# Minibinder mutations against a bacterial anti-sigma factor antagonist

Target, a bacterial anti-sigma factor antagonist: MEMKPRMVGNVAVLAITGRLDANTVPPVQQWLEQATGAPGARVLVDLSETTFVDSTALATLVSALKRCQQGQGEFALCGLRRPVLMIFELTRLDKAFTIFVDADHALSVLNA

Starting binder: MSPKREEEKRAELERLLRELREHGKDFDAFADISVRVQKMYDRFGPDEESYSRLSEAYDEVINN

Every structure and every effect on binding described here comes from computation rather than experiment.

## The middle of binder helix 2

The first mutant carries Ser34Phe. In the starting design, binder Ser34 hydrogen-bonds to the backbone of target Thr91 and rests against that residue and target Leu93. Predicted binding is far weaker, so the starting design remains the current lead. The mutant has no reliable bound structure to inspect. Phenylalanine lacks the hydroxyl needed for the hydrogen bond, and its ring is probably too large for a position so close to the target's main chain.

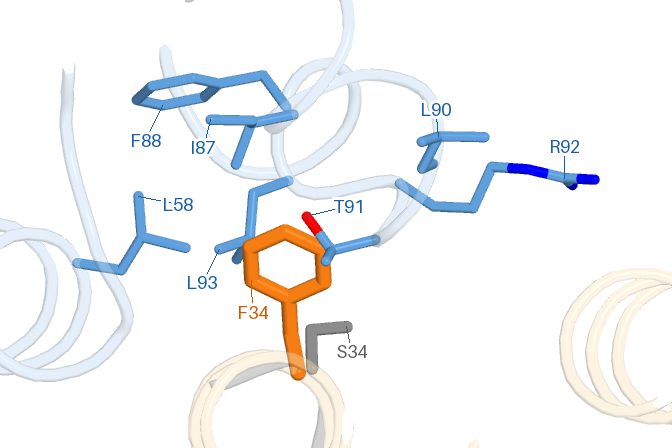
Ser34Phe laid onto the earlier design's pose, with the old side chain gray, the new one orange and target residues, including Thr91 and Leu93, blue. In every panel, a dashed line is a polar contact in that particular model; the discussion ignores those that don't recur across predictions.

Ser34Glu replaces the same serine, beside target Thr91 and Leu93, with a flexible, charged residue. The mutation is predicted to be very harmful, and no convincing complex emerges. A likely reason is that a carboxylate cannot donate a hydrogen bond as a hydroxyl can, and is costly to bury next to a leucine.

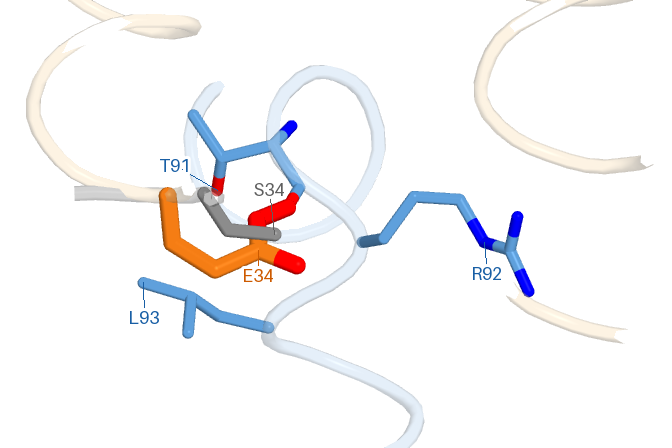
Ser34Glu with target Thr91, Arg92 and Leu93.

One residue along, Val35Met changes a binder side chain that sits against Leu58, Ala59 and Val62 on a target helix. Predicted binding is much weaker, and the binder cannot be placed with any certainty. Both residues are hydrophobic, so the difference is probably one of shape: compact valine may fit where the longer methionine holds the helices apart.

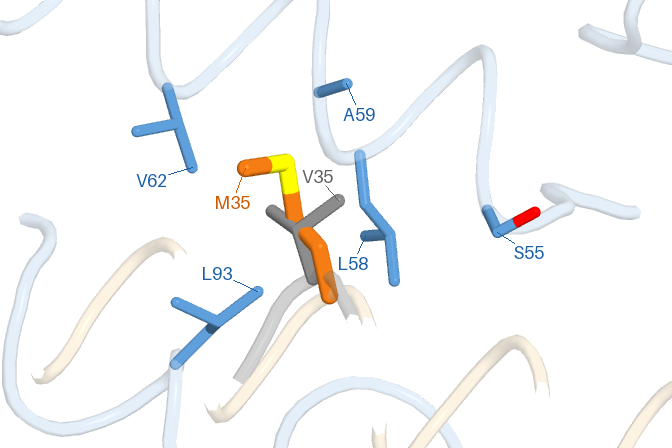
Val35Met with target Leu58, Ala59 and Val62.

The next mutant combines Ser34Thr and Gln38His. Binder Ser34 bonds to the backbone of target Thr91, while binder Gln38 lies across target Ser55, Leu58, Ile87 and Thr91. Together the mutations are predicted to be very harmful, and they leave no trustworthy model of the complex. Threonine keeps a hydroxyl but adds a methyl group, and histidine puts a rigid ring in place of an amide. Either could crowd the interface, but their effects cannot be separated here.

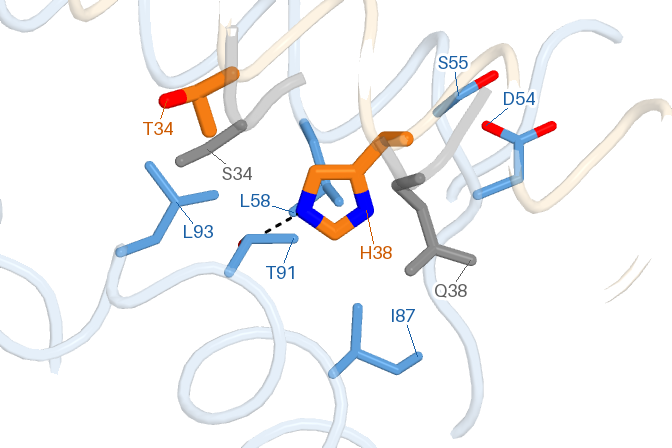
Ser34Thr and Gln38His with target Ser55, Leu58, Ile87, Thr91 and Leu93.

## The end of helix 3 and the face of helix 2

Ile62Leu lies near the end of binder helix 3, where the isoleucine leans on target Arg92. Predicted binding is stronger, and this mutant becomes the current lead. The new leucine only grazes target Arg92 and Lys95, so the contacts do not explain the gain. Leucine generally suits a helix better than isoleucine, which may contribute.

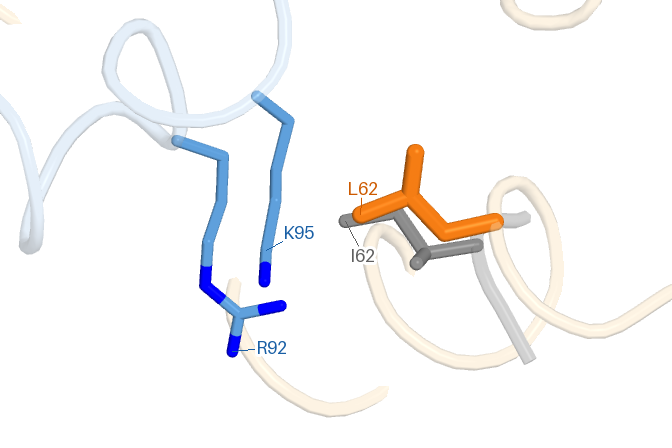
Ile62Leu with target Arg92 and Lys95.

On this background, Asp32Tyr and Ser34Val alter two polar contacts of helix 2: the salt bridge from Asp32 to target Lys66 and the hydrogen bond from Ser34 to target Thr91. The pair makes predicted binding far weaker and is not kept. No dependable bound arrangement is found. Tyrosine has no negative charge and valine no hydroxyl, so both interactions are presumably lost, although either mutation could account for the result.

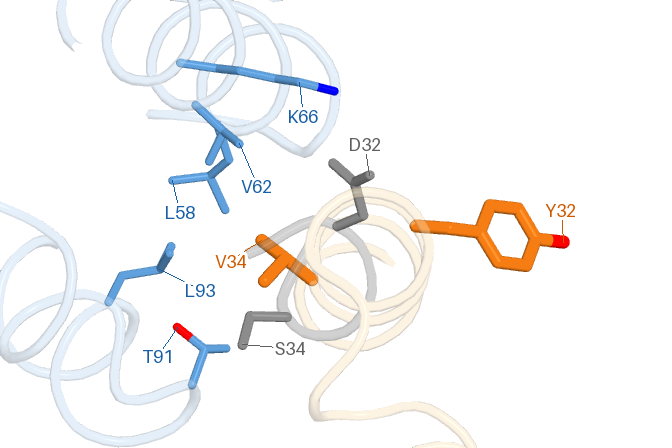
Asp32Tyr and Ser34Val with target Val62, Lys66, Thr91 and Leu93.

Val35Met now appears alongside binder Leu62, again replacing the valine that faces target Leu58, Ala59 and Val62. It is once more predicted to be very harmful, with no credible complex. The distant change in helix 3 apparently does nothing to make room for a longer side chain here.

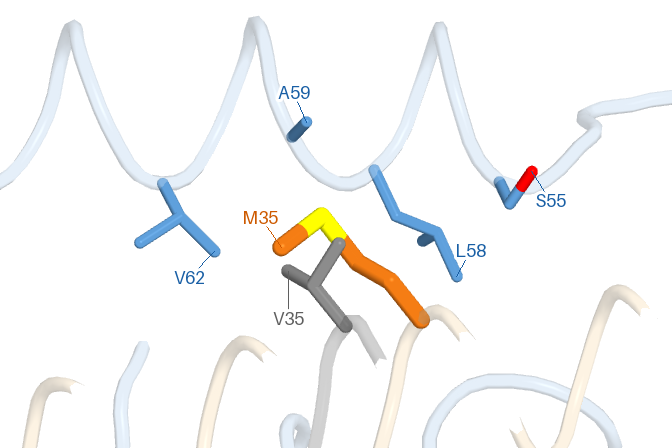
Val35Met with target Ser55, Leu58, Ala59 and Val62.

## Around target Ile87, Leu90 and Arg92

Tyr51Leu and Ser55Asn come together on binder helix 3. Binder Tyr51 rests on target Leu90, and binder Ser55 just reaches target Arg92. The combination is predicted to be helpful, and both mutations join Leu62 in the current lead. Binder Leu51 keeps the hydrophobic contact with target Leu90, while binder Asn55 gains a hydrogen bond to target Arg92. That bond is a plausible source of the improvement, but the leucine may contribute as well, and neither can be credited alone.

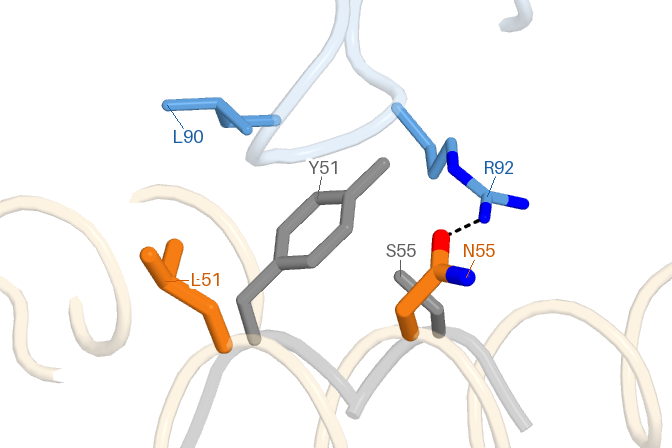
Tyr51Leu and Ser55Asn with target Leu90 and Arg92.

Asp32Asn with Gln38Ile neutralizes the salt-bridge partner of target Lys66 and replaces the glutamine that spans target Ser55, Leu58, Ile87 and Thr91. Predicted binding is far weaker than for the current lead. Binder Asn32 hardly meets target Lys66, whereas Ile38 keeps the glutamine's neighbours. Elsewhere, binder Phe27 comes against target Lys66, binder Asp28 loses its backbone hydrogen bond to that lysine, and binder Val35 parts from target Val62. Both the missing charge and the changed side chain at position 38 could be responsible.

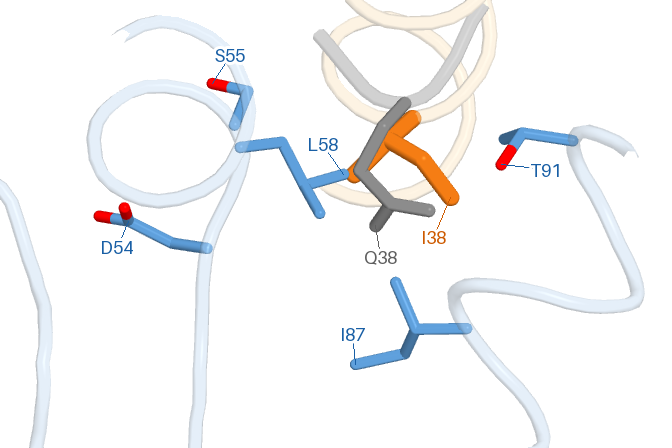
Gln38Ile with target Ser55, Leu58, Ile87 and Thr91.

Gln38Leu changes only that glutamine, between target Ser55, Leu58, Ile87 and Thr91. It is predicted to be very harmful. The leucine touches target Asp54, Ser55, Leu58 and Ile87 but not Thr91, and binder Tyr41 now meets target Leu90. Binder Asp42 is no longer close to the like charge of target Asp54, but it also loses a hydrogen bond to target Ser55. This site has a polar rim, which may suit an amide better than a branched hydrocarbon.

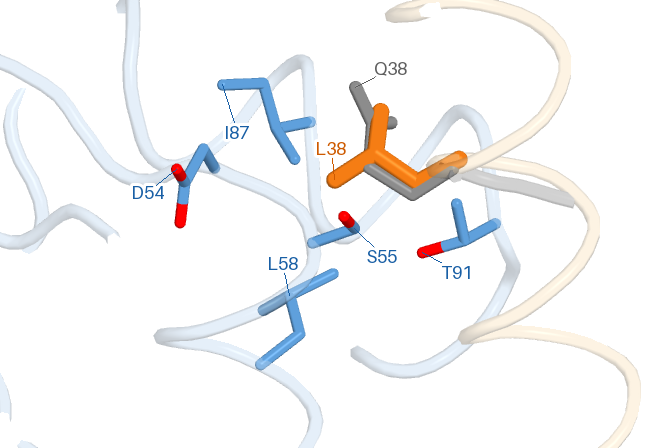
Gln38Leu with target Asp54, Ser55, Leu58, Ile87 and Thr91.

Back on helix 3, Asp59Trp puts a large aromatic group in place of the binder aspartate that forms a salt bridge with target Arg92. The result is much weaker predicted binding. The binder shifts on the target, and the tryptophan finds no consistent partner. Because the whole arrangement changes, the loss cannot be assigned simply to the missing salt bridge.

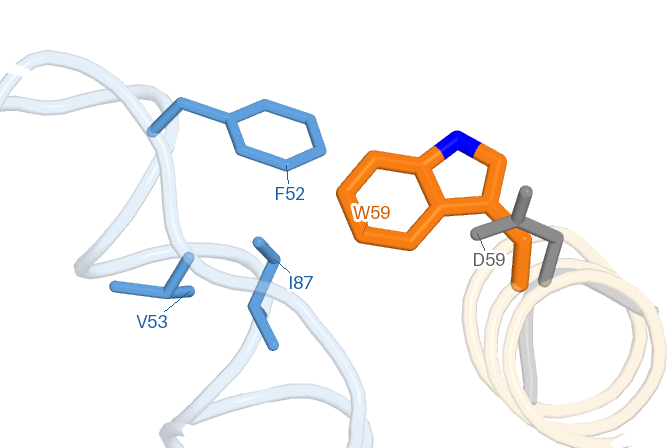
Asp59Trp, with the old binder laid onto the mutant's pose, near target Phe52, Val53 and Ile87.

Tyr58Asn shortens the neighbouring binder residue, which lies against target Thr91 and Arg92 and hydrogen-bonds to the Thr91 backbone. Predicted binding becomes far weaker, and the binder has no well-defined place on the target. Asparagine can form hydrogen bonds, but it is probably too short to reach this one and offers little of the ring's packing surface.

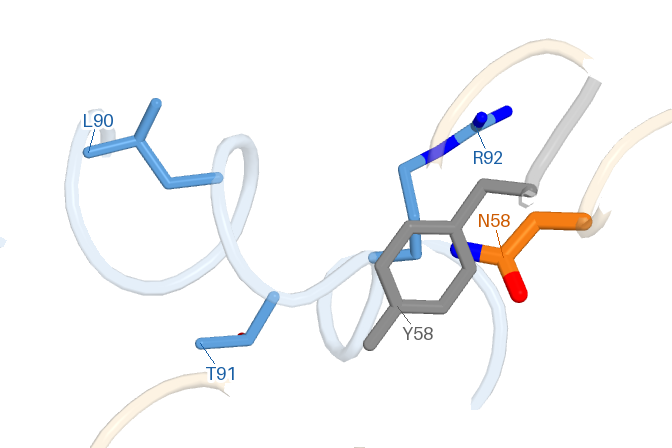
Tyr58Asn with target Leu90, Thr91 and Arg92.

Gln38Ile is next made by itself, changing the residue that contacts target Ser55, Leu58, Ile87 and Thr91 while leaving binder Asp32 intact. Even alone it is predicted to be very harmful, so the earlier double mutant says little about Asp32Asn. Isoleucine touches the same target residues, binder Val37 gains contact with target Thr91, and binder Asp42 is no longer near target Asp54. These contacts do not explain the loss, though the result again suggests a preference for glutamine's flexible chain and polar tip.

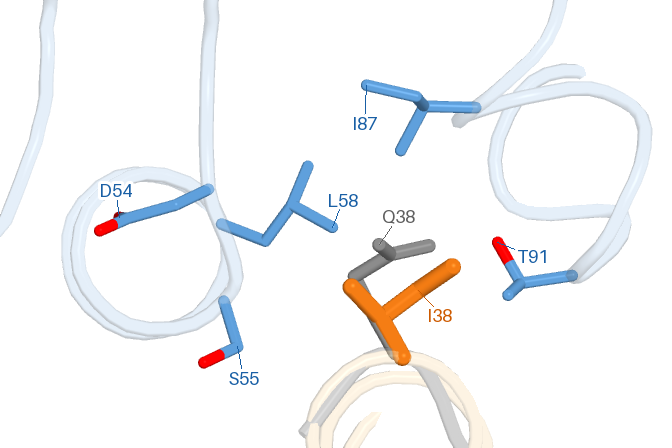
Gln38Ile with target Asp54, Ser55, Leu58, Ile87 and Thr91.

Asp59Glu keeps the charge that pairs with target Arg92 and lengthens the side chain by one methylene group. Predicted binding is far weaker, and the current lead stands. The binder shifts, Glu59 makes no lasting contact with the target, and binder Gln38 loses touch with target Thr91. Negative charge alone is evidently not enough to preserve the modelled arrangement, although why so small a change moves it is unclear.

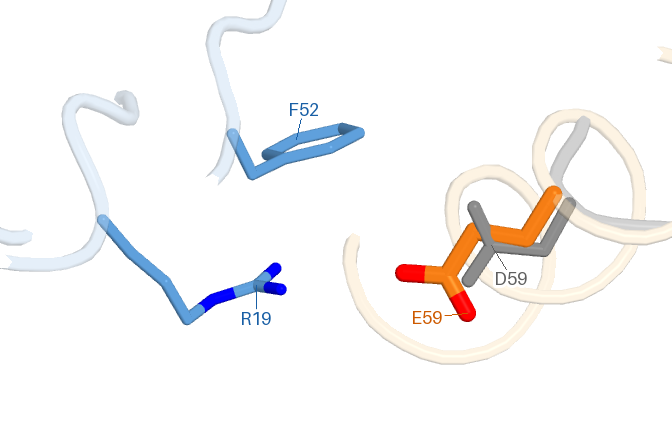
Asp59Glu, with the old binder laid onto the mutant's pose, near target Arg19 and Phe52.

## The target's Val62 helix and Arg92 loop

Ala31Leu enlarges a residue of binder helix 2 whose methyl group touches only target Val62. The mutation is predicted to be helpful and is carried into the current lead. Leucine reaches target Val62, Leu65 and Lys66, probably covering nonpolar surface that alanine leaves open; even a lysine offers a hydrocarbon stem to pack against. This seems to outweigh the loss of the backbone hydrogen bond from binder Asp28 to target Lys66 and of the contact between binder Gln38 and target Thr91.

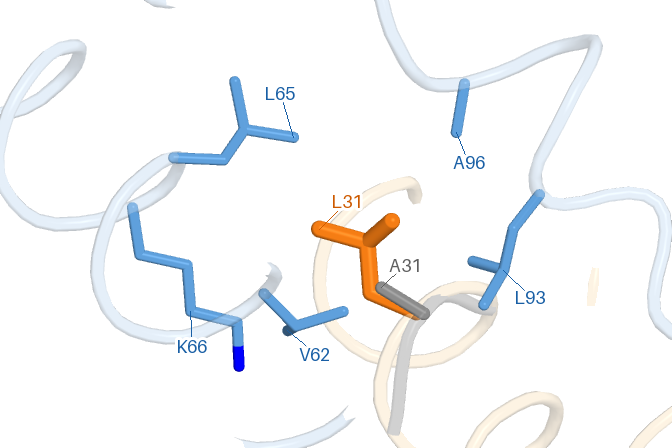
Ala31Leu with target Val62, Leu65, Lys66, Leu93 and Ala96.

Gln38Leu returns in this new setting, where the glutamine touches target Ser55, Leu58 and Ile87. Predicted binding is weaker, though the drop is smaller than before, and glutamine stays. The leucine adds contacts with target Asp54 and Thr91. Meanwhile binder Tyr41 takes over from binder Leu51 against target Leu90, and binder Asp42 stops touching target Asp54. A wider set of neighbours does not ensure a better fit, and the partly polar site may still favor the amide.

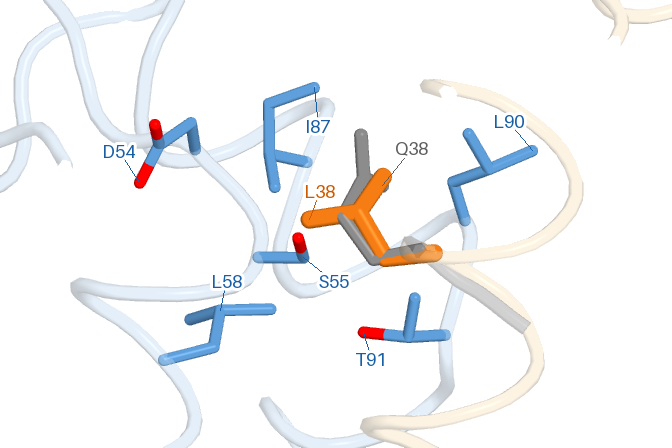
Gln38Leu with target Asp54, Ser55, Leu58, Ile87, Leu90 and Thr91.

Asn55Asp gives a negative charge to the binder residue that hydrogen-bonds to target Arg92. It is predicted to be harmless but brings no clear gain, so the current lead keeps Asn55. The hydrogen bond becomes a salt bridge. The added attraction may be offset by the cost of drawing a charge out of water, or by repulsion from binder Asp59, which already pairs with the same arginine.

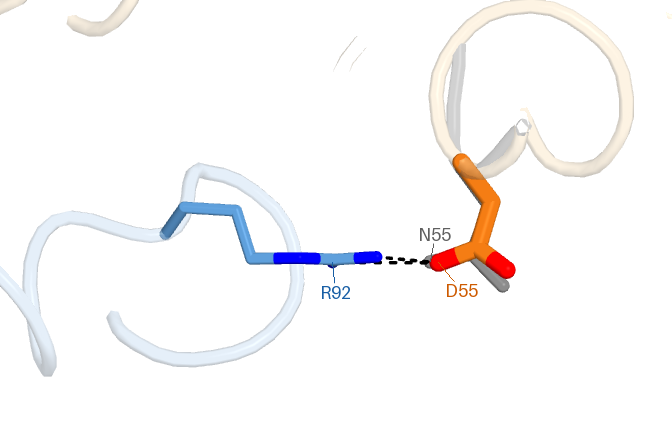
Asn55Asp with target Arg92.

Leu31Glu introduces a carboxylate where the binder's leucine lies against target Val62, Leu65 and Lys66. Predicted binding is far weaker, and no reliable complex is obtained. Although the lysine might seem a natural partner for glutamate, the surface under position 31 is largely nonpolar, and burying a charge there is probably too costly.

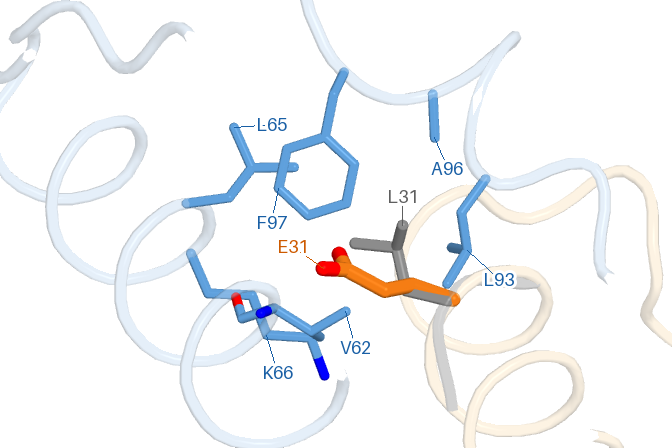
Leu31Glu laid onto the earlier design's pose, with target Val62, Leu65, Lys66, Leu93 and Phe97.

Asp59Phe exchanges the binder's salt-bridge partner for target Arg92 for an aromatic ring. Predicted binding is about the same, and the current lead retains aspartate. Phenylalanine has no persistent contact with the target, so the salt bridge appears dispensable, at least in this background. The contacts do not show why phenylalanine is tolerated when tryptophan and glutamate are not. Those mutants lack Leu31, so the comparison involves more than position 59.

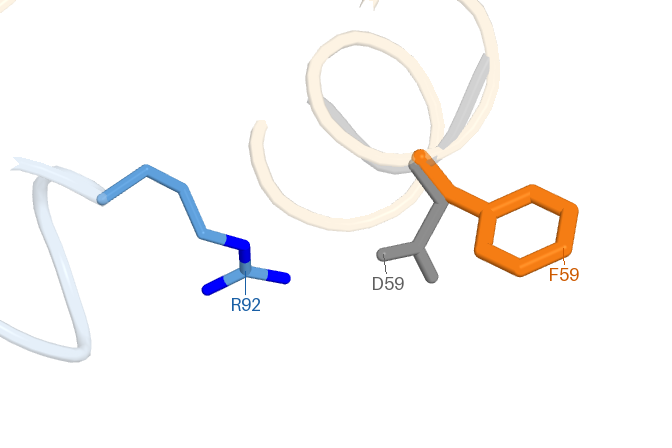
Asp59Phe with target Arg92.

## The whole interface

The best design of the series carries Ala31Leu, Tyr51Leu, Ser55Asn and Ile62Leu. Its predicted binding is far stronger than that of the starting design, and its interface is modelled with confidence.

Its sequence: MSPKREEEKRAELERLLRELREHGKDFDAFLDISVRVQKMYDRFGPDEESLSRLNEAYDEVLNN

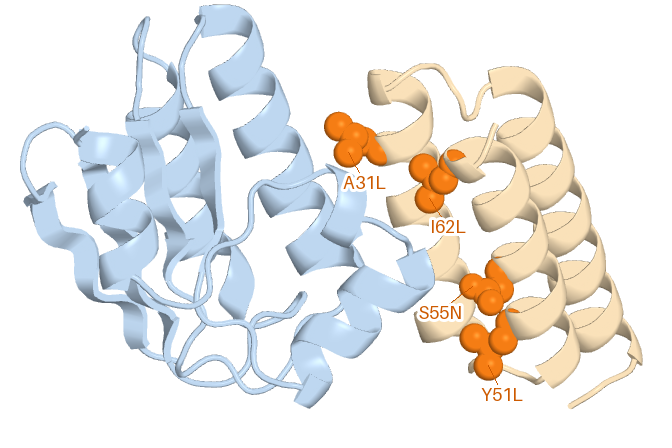
The whole final complex, with the target pale blue, the binder pale orange and the side chains that differ from the start as orange spheres.

The predictions favor a binder that meets the backbone of target Thr91 with hydroxyl groups, from a small serine at position 34 and a long, aromatic tyrosine at 58. Along the target helix that runs through Leu58 and Lys66, they favor hydrophobic residues sized to the space: compact valine at binder position 35 and the larger leucine at 31. Glutamine is preferred at 38, where nonpolar surface meets target Asp54 and Ser55. Binder Asp32 keeps its salt bridge to target Lys66, though its own contribution is never isolated.

On helix 3, the favored combination is leucine at 51 against target Leu90, asparagine or aspartate at 55 to engage target Arg92, and leucine at 62. Aspartate is a sound choice at 59, where phenylalanine is also tolerated in the best design. The predictions argue against bulk or charge at 34, methionine at 35, a negative charge at 31, leucine or isoleucine at 38, a short replacement for the tyrosine at 58, and tryptophan or glutamate at 59.